Replacements in a minibinder against a Marinobacter JAB domain-containing protein

Target, the JAB domain-containing protein: MTETVWIQESVRADLLRYRTEVFPLETGGILLGYTSENNNIRHWVITAAAGPGELAKHGRYRFTPDDDHHISEAKRHYHQTGGLEYYIGDWHTHPNGSCLPSVLDRVTLYRNARRSDHLGFHSLMLIIGGEFEAADYGAYIHAWSPNVFRIMRKSRTLKPRFFK

Starting binder: LKKAEKAIKELFDPEDSDAVIEIVQLLKSPKGRAQVKRVISLLKEMVKDPDFSKKEKKNARKLIKVLEEALKED

Structure prediction before any mutation:
Amino acid sequence: MTETVWIQESVRADLLRYRTEVFPLETGGILLGYTSENNNIRHWVITAAAGPGELAKHGRYRFTPDDDHHISEAKRHYHQTGGLEYYIGDWHTHPNGSCLPSVLDRVTLYRNARRSDHLGFHSLMLIIGGEFEAADYGAYIHAWSPNVFRIMRKSRTLKPRFFK
Amino acid sequence: LKKAEKAIKELFDPEDSDAVIEIVQLLKSPKGRAQVKRVISLLKEMVKDPDFSKKEKKNARKLIKVLEEALKED
């Protein structure tokens, strides 16, 4: 099974705006969209992103999200799209850093996959690194299985593709 | 440090040397030790979560104990 990540250009613009607003502090949020499968390729299609929320806490090396904001935004988007688009993952930034996931990010990705029965126990994480004017993207997908207790290795970076 | 390596290899993925190496390196600096404390906090959340199996929780508790002990050794 091959995994491919797609980001709508309007979402790319939103992500960059969120990143710029608090740079060089970390920020993040959730990813909304859908998955589809064709010819042993799973497509993760990101069609919206929610920002951090008003109660989020931003630091140079940490980010604490506004969970109530994200729950509300996911519900609103699901209803507005007639159930066609839903929560599919999380995003956050590494200002002036690599787009590689930390150990904490990889454990979070494992927990998220374990809890994502609506996605077949798969979880998506998008990390936006790089300097202020040169964002660098890395996407990570973890598949949880009852017989394999494996934290995802940081060397498995997917580069998302952008579409209109 | 070697106790933490063994506990990580036994509890989550004995073949994930990248995670083991990274945690060992994190324990060598104050910034890295702060991140280990955040990993411990996440593991403690998992222990309380009813969606996780008894085996997963047992493994998480063992790792928490080893990491907390490693934080005290410096």

Nothing here was measured in an experiment; all structures and effects on binding are computational predictions.

1. E22K was predicted to weaken binding greatly. Binder E22 had formed salt bridges with target R106 and K154, and both packed against V103 and hydrogen-bonded to its backbone. The variant could not be placed reliably, but a lysine facing these positive residues would probably be repelled. The starting binder remained the parent sequence.

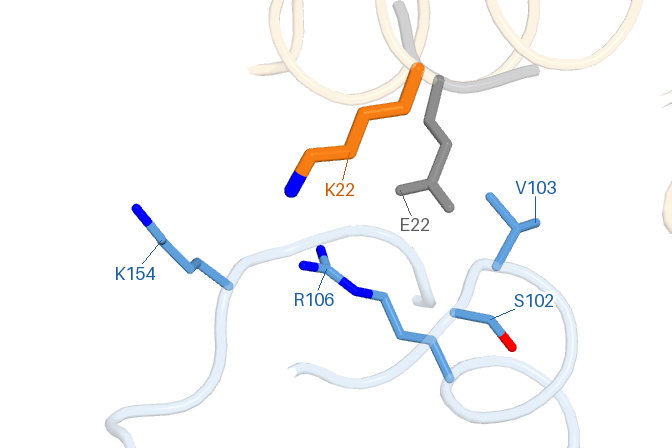
E22K near target S102, V103, R106 and K154, with the old side chain gray, the new one orange and target residues blue. Throughout, dashed lines are the polar contacts of just the one model drawn; a bond that most other predictions lack is treated as absent in the text.

2. With D49Q, predicted binding was weaker. The binder's loop aspartate had made a salt bridge with target R115, whereas the neutral glutamine only rested against it. Contacts shifted elsewhere too, but the lost charge pair was the simplest explanation. D49 was kept.

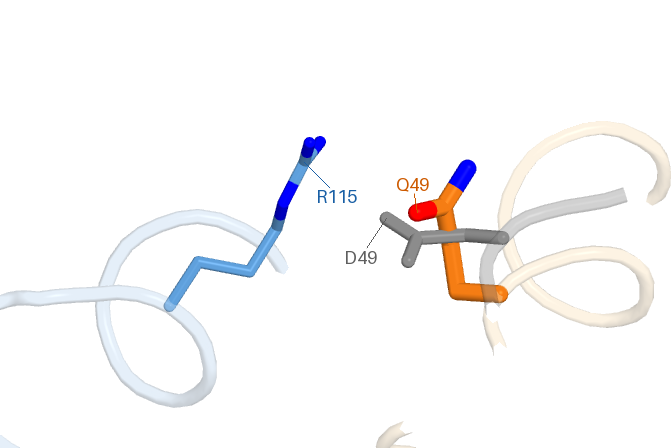
D49Q beside target R115.

3. Q35K+F52Y was expected to hurt and was not adopted. Binder Q35 had only grazed target S102, V103 and L104, while F52 had lain against R111, R114 and R115. With no dependable structure for the variant, neither the added charge nor the added hydroxyl could be singled out.

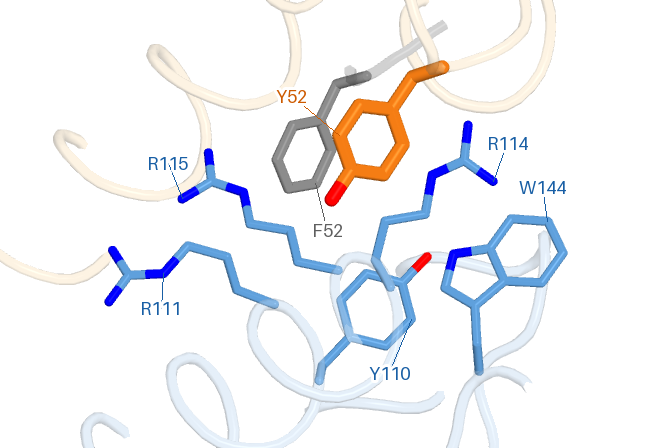
F52Y among target Y110, R111, R114, R115 and W144.

4. E56Q was predicted to be harmful. In the binder's fourth helix, E56 had paired with target R114, hydrogen-bonded to Y110 and W144, and packed against R114 and F149. Glutamine exchanged these for a hydrogen bond to the P146 backbone. The side chains are similar in size, so the charge probably mattered, and E56 stayed.

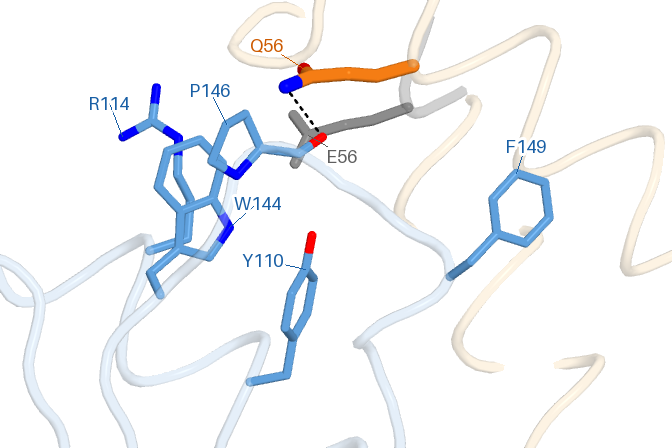
E56Q with target Y110, R114, W144, P146 and F149.

5. Predicted binding was much weaker for D13Q+V39M, which was discarded. Binder D13 had formed a salt bridge from its loop to target R150, and V39 had touched L104. The variant's placement was uncertain, and the lost charge, the longer side chain or both could have been responsible.

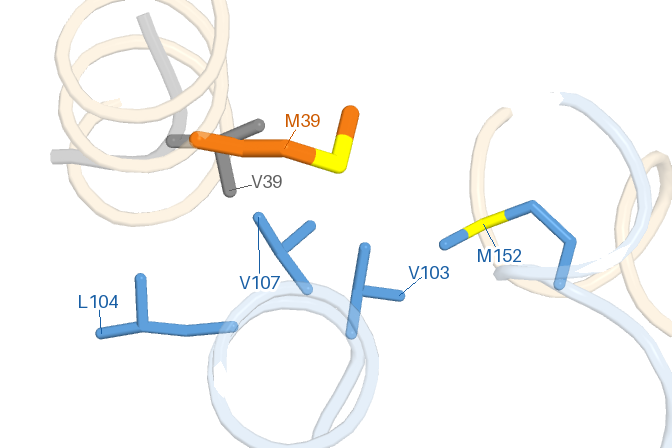
V39M near target V103, L104, V107 and M152.

6. N59D was predicted to strengthen binding. Binder N59, in the fourth helix, had no consistent target contact, but aspartate settled against target V148 and F149. Binder L11 and F12 also reached F149, and Q35 gained a hydrogen bond to the L104 backbone, while a few other packing contacts lapsed. D59 formed no salt bridge, so any benefit from its charge was presumably indirect. This variant became the parent sequence.

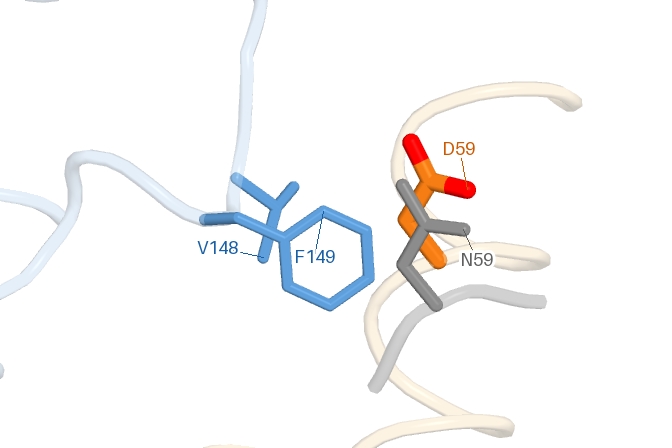
N59D beside target V148 and F149.

7. D49Q, now on the N59D background, was predicted to impair binding severely. The salt bridge to target R115 again disappeared, and the glutamine scarcely reached that residue. As in variant 2, binder F52 also lost contact with target R111. The repeat supported a need for negative charge here, and D49 was retained.

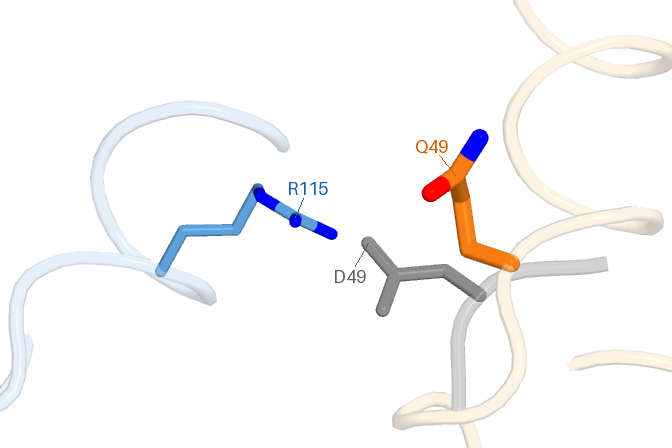
D49Q next to target R115.

8. On the same parent sequence, E22K was expected to hurt badly. The glutamate's salt bridge with target R106 gave way to a lysine close to that arginine. Attraction had apparently become repulsion, as suspected in variant 1, and the replacement was dropped.

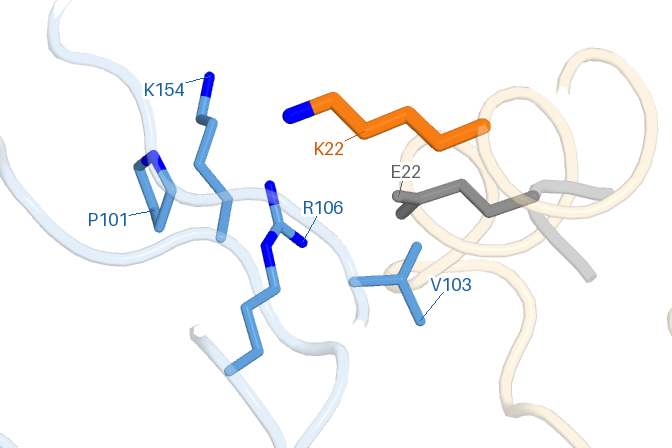
E22K with target P101, V103, R106 and K154.

9. E22Q+S53A made predicted binding far weaker and was set aside. Binder Q22 lay against target V103 without the R106 salt bridge, and A53 lost the serine's faint contact with R114. Binder Q35 also lost its hydrogen bonds to the target backbone. Given the E22K results, the missing charge was the likelier cause, although S53A was not tested alone.

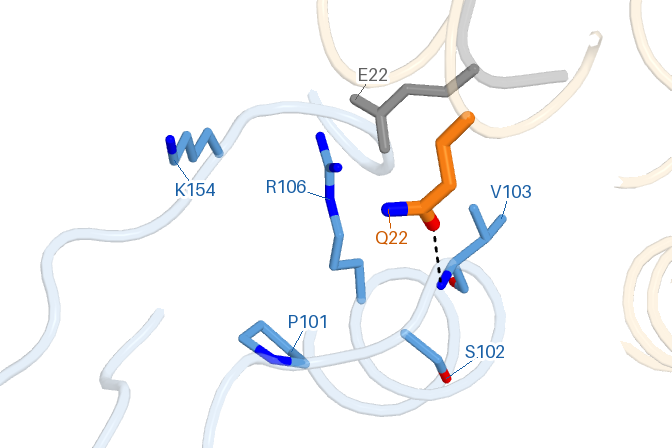
E22Q with target P101, S102, V103, R106 and K154.

10. Q35V+V39L, both in the binder's third helix, was predicted to be very harmful. Q35 had hydrogen-bonded to the backbone of target V103 and L104, which a valine side chain cannot do. L39 leaned on V103 where V39 had met L104, and binder L26 lost its hold on V103. Lost hydrogen bonds and crowding were both plausible causes. Neither replacement was kept.

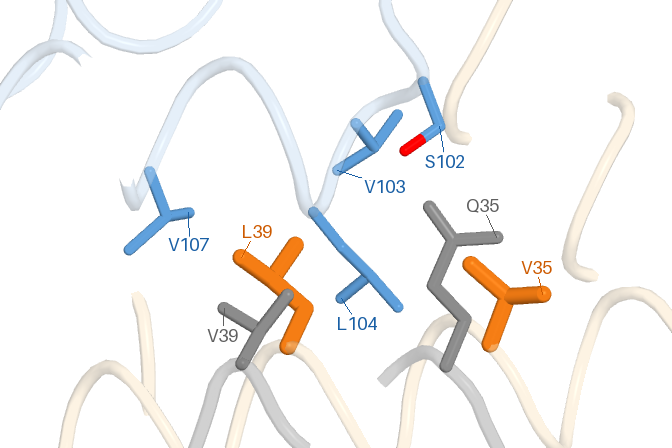
V39L and Q35V near target S102, V103, L104 and V107.

11. With Q35E, predicted binding was stronger. Glutamate preserved the hydrogen bonds to the backbone of target V103 and L104 and the packing on L104, so no new contact explained the gain. These residues lie at the start of a target helix, where exposed backbone NH groups and the helix dipole tend to favor a carboxylate, and this may have been the reason. Q35E joined N59D in the parent sequence.

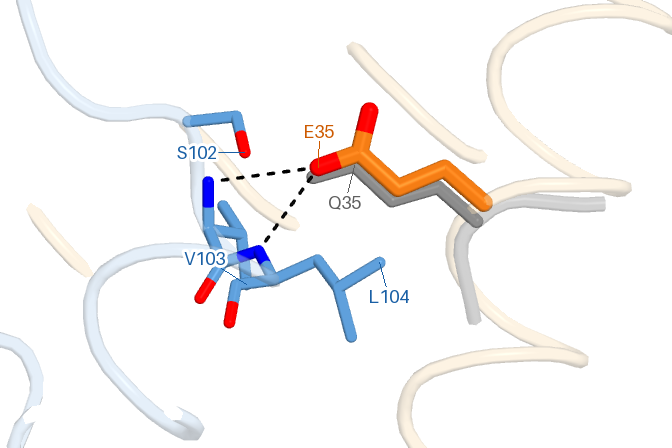
Q35E beside target S102, V103 and L104.

12. A19E was predicted to impair binding. The alanine, in the binder's second helix, had packed against target M152. Glutamate kept that contact, reached R153 and hydrogen-bonded to the backbone of R153 and K154, while binder M46 lost contact with target R111. The added bonds may not have repaid the cost of fitting a larger, charged group here. A19 stayed.

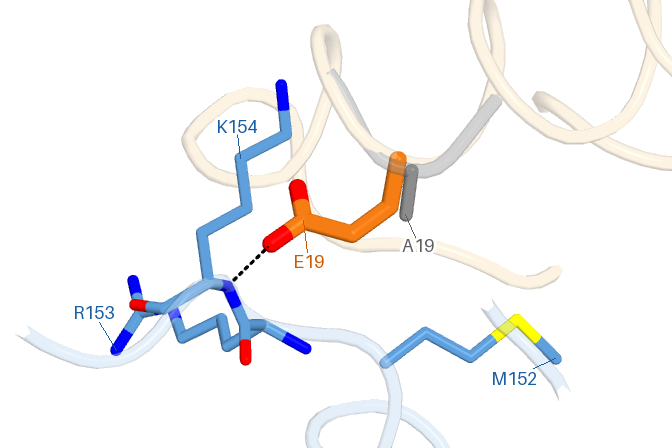
A19E with target M152, R153 and K154.

13. L63Y was expected to hurt and was not carried forward. Binder L63 had only brushed target F149, whereas tyrosine packed against M152. Despite some gains elsewhere, binder L11 and F12 came away from F149, and D16 lost its salt bridge to R153. The ring may have displaced this target loop from its existing partners.

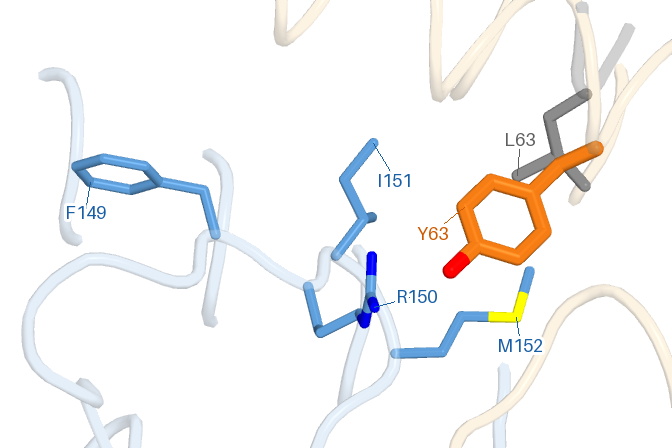
L63Y near target F149, R150, I151 and M152.

14. For A19Y, predicted binding was weaker, and the parent sequence stood. Tyrosine touched target M152 just as alanine had, so the contacts offered no explanation. Taken with A19E, the result suggested that this position suits a small side chain.

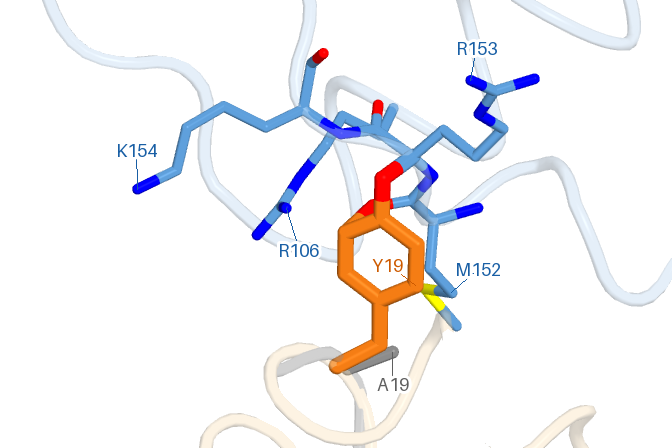
A19Y with target R106, M152, R153 and K154.

15. A60L+E69K was predicted to improve binding and was taken into the parent sequence. In the binder's fourth helix, A60 had hardly reached target V148, but the longer leucine packed against it. Position 69 had no lasting target contact before or after, and binder D13 gained a salt bridge with target R153. Added hydrophobic contact was a plausible cause, but the replacements were never separated.

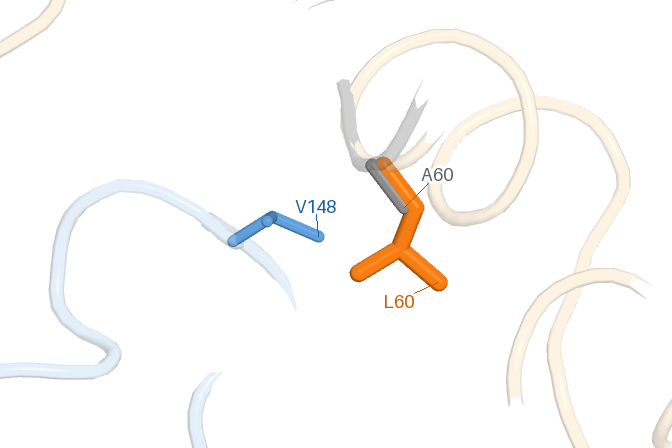
A60L beside target V148.

16. D59I was predicted to weaken binding sharply. Isoleucine packed against target V148 and F149 as aspartate had. Although other contacts appeared, binder F12 lost target F149 and D13 lost its salt bridge to R153. Aspartate had now fared better than both asparagine and isoleucine, perhaps because negative charge suits this arginine-rich target surface. D59 was kept.

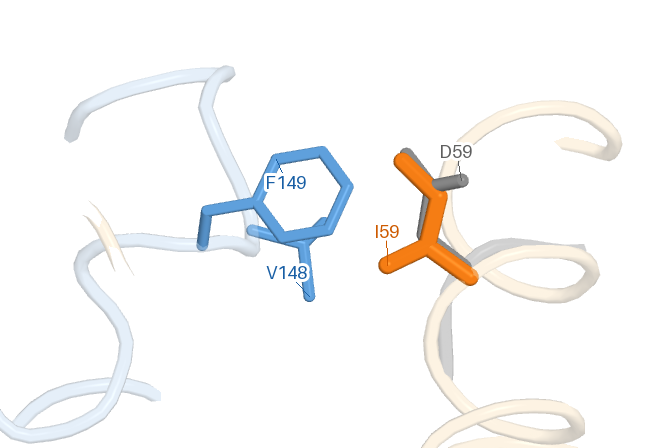
D59I beside target V148 and F149.

17. M46W was predicted to be harmful. The methionine, in the binder's third helix, had rested on target Y110 and R111, and tryptophan extended these contacts to V107 and I151. However, binder L42 lost target V107 and T108, and V39 shifted from V103 to V107. The bulky ring seemed to gain contact at its neighbors' expense, and M46 remained.

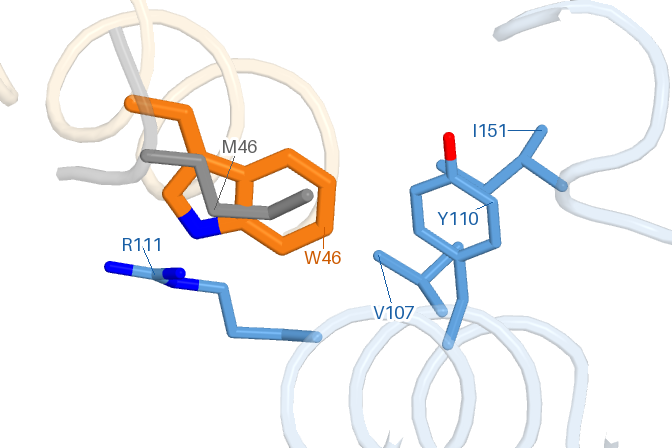
M46W among target V107, Y110, R111 and I151.

18. F12Y+E45F was expected to hurt and was rejected. Binder Y12 kept the phenylalanine's contact with target F149 but not that with M152. F45 gave up the glutamate's salt bridge to target R111 and found no stable partner. Either loss could have contributed, and a new salt bridge from binder D51 to target R115 evidently did not compensate.

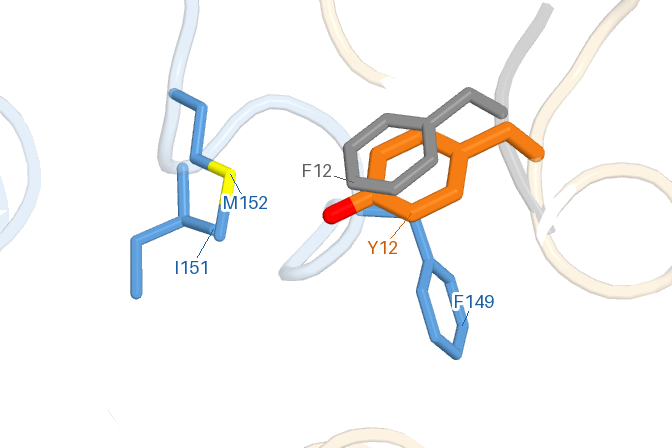
F12Y near target F149, I151 and M152.

19. Predicted binding was far weaker with V39Y+D51H, leaving the parent sequence unchanged. Binder V39 had sat against target V103 and L104, whereas tyrosine touched V103 and M152. Binder L26 and K31 lost their packing on target V103 and Y61, respectively. H51 retained the backbone hydrogen bond to target R114 and touched R115. Crowding at 39 or the loss of an acid near these arginines could each have been the cause.

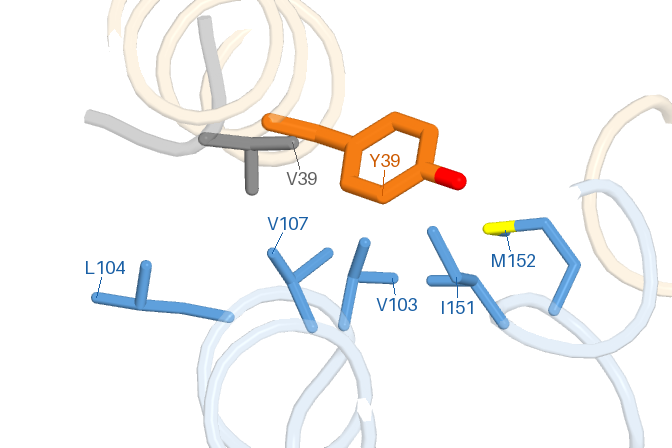
V39Y with target V103, L104, V107, I151 and M152.

The best design was variant 15, carrying Q35E+N59D+A60L+E69K. Its predicted binding was much stronger than that of the starting binder, and its interface was modelled with confidence.

Final binder: LKKAEKAIKELFDPEDSDAVIEIVQLLKSPKGRAEVKRVISLLKEMVKDPDFSKKEKKDLRKLIKVLEKALKED

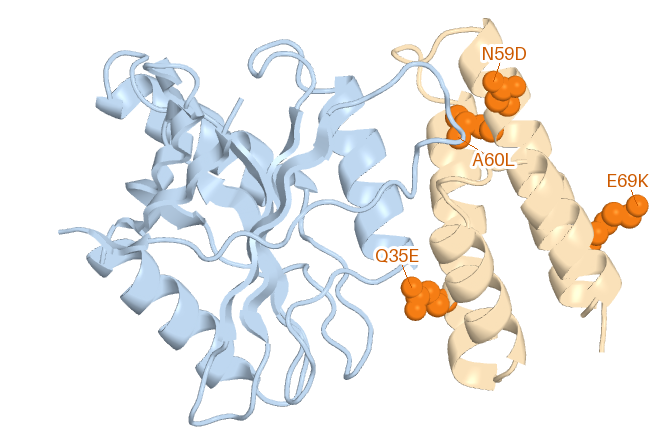
The whole final complex, with the target pale blue, the binder pale orange and side chains that differ from the start as orange spheres.

The predictions favored a binder that met this target's arginines with acids. The best supported pairs were binder E22 with target R106, D49 with R115 and E56 with R114. Binder E45 also paired with target R111, and D13, E15 and D16 with R153, though these were not tested individually. Glutamate was favored at binder position 35, against the backbone of target V103 and L104, and aspartate at 59, despite its nonpolar target neighbors V148 and F149.

Hydrophobic side chains carried much of the remaining interface. Binder L26, V39, L42 and M46 covered the target helix from V103 to R111, and F52 lay against R114. Binder L11, F12, A19 and L60 met the target loop at V148, F149 and M152. The predictions argued against neutralizing or reversing the key acids and against adding bulk at binder positions 19, 46 and 63. The same may hold at 39, which was only enlarged alongside other replacements. Extra contacts alone were a poor guide, particularly when a larger side chain cost its neighbors theirs.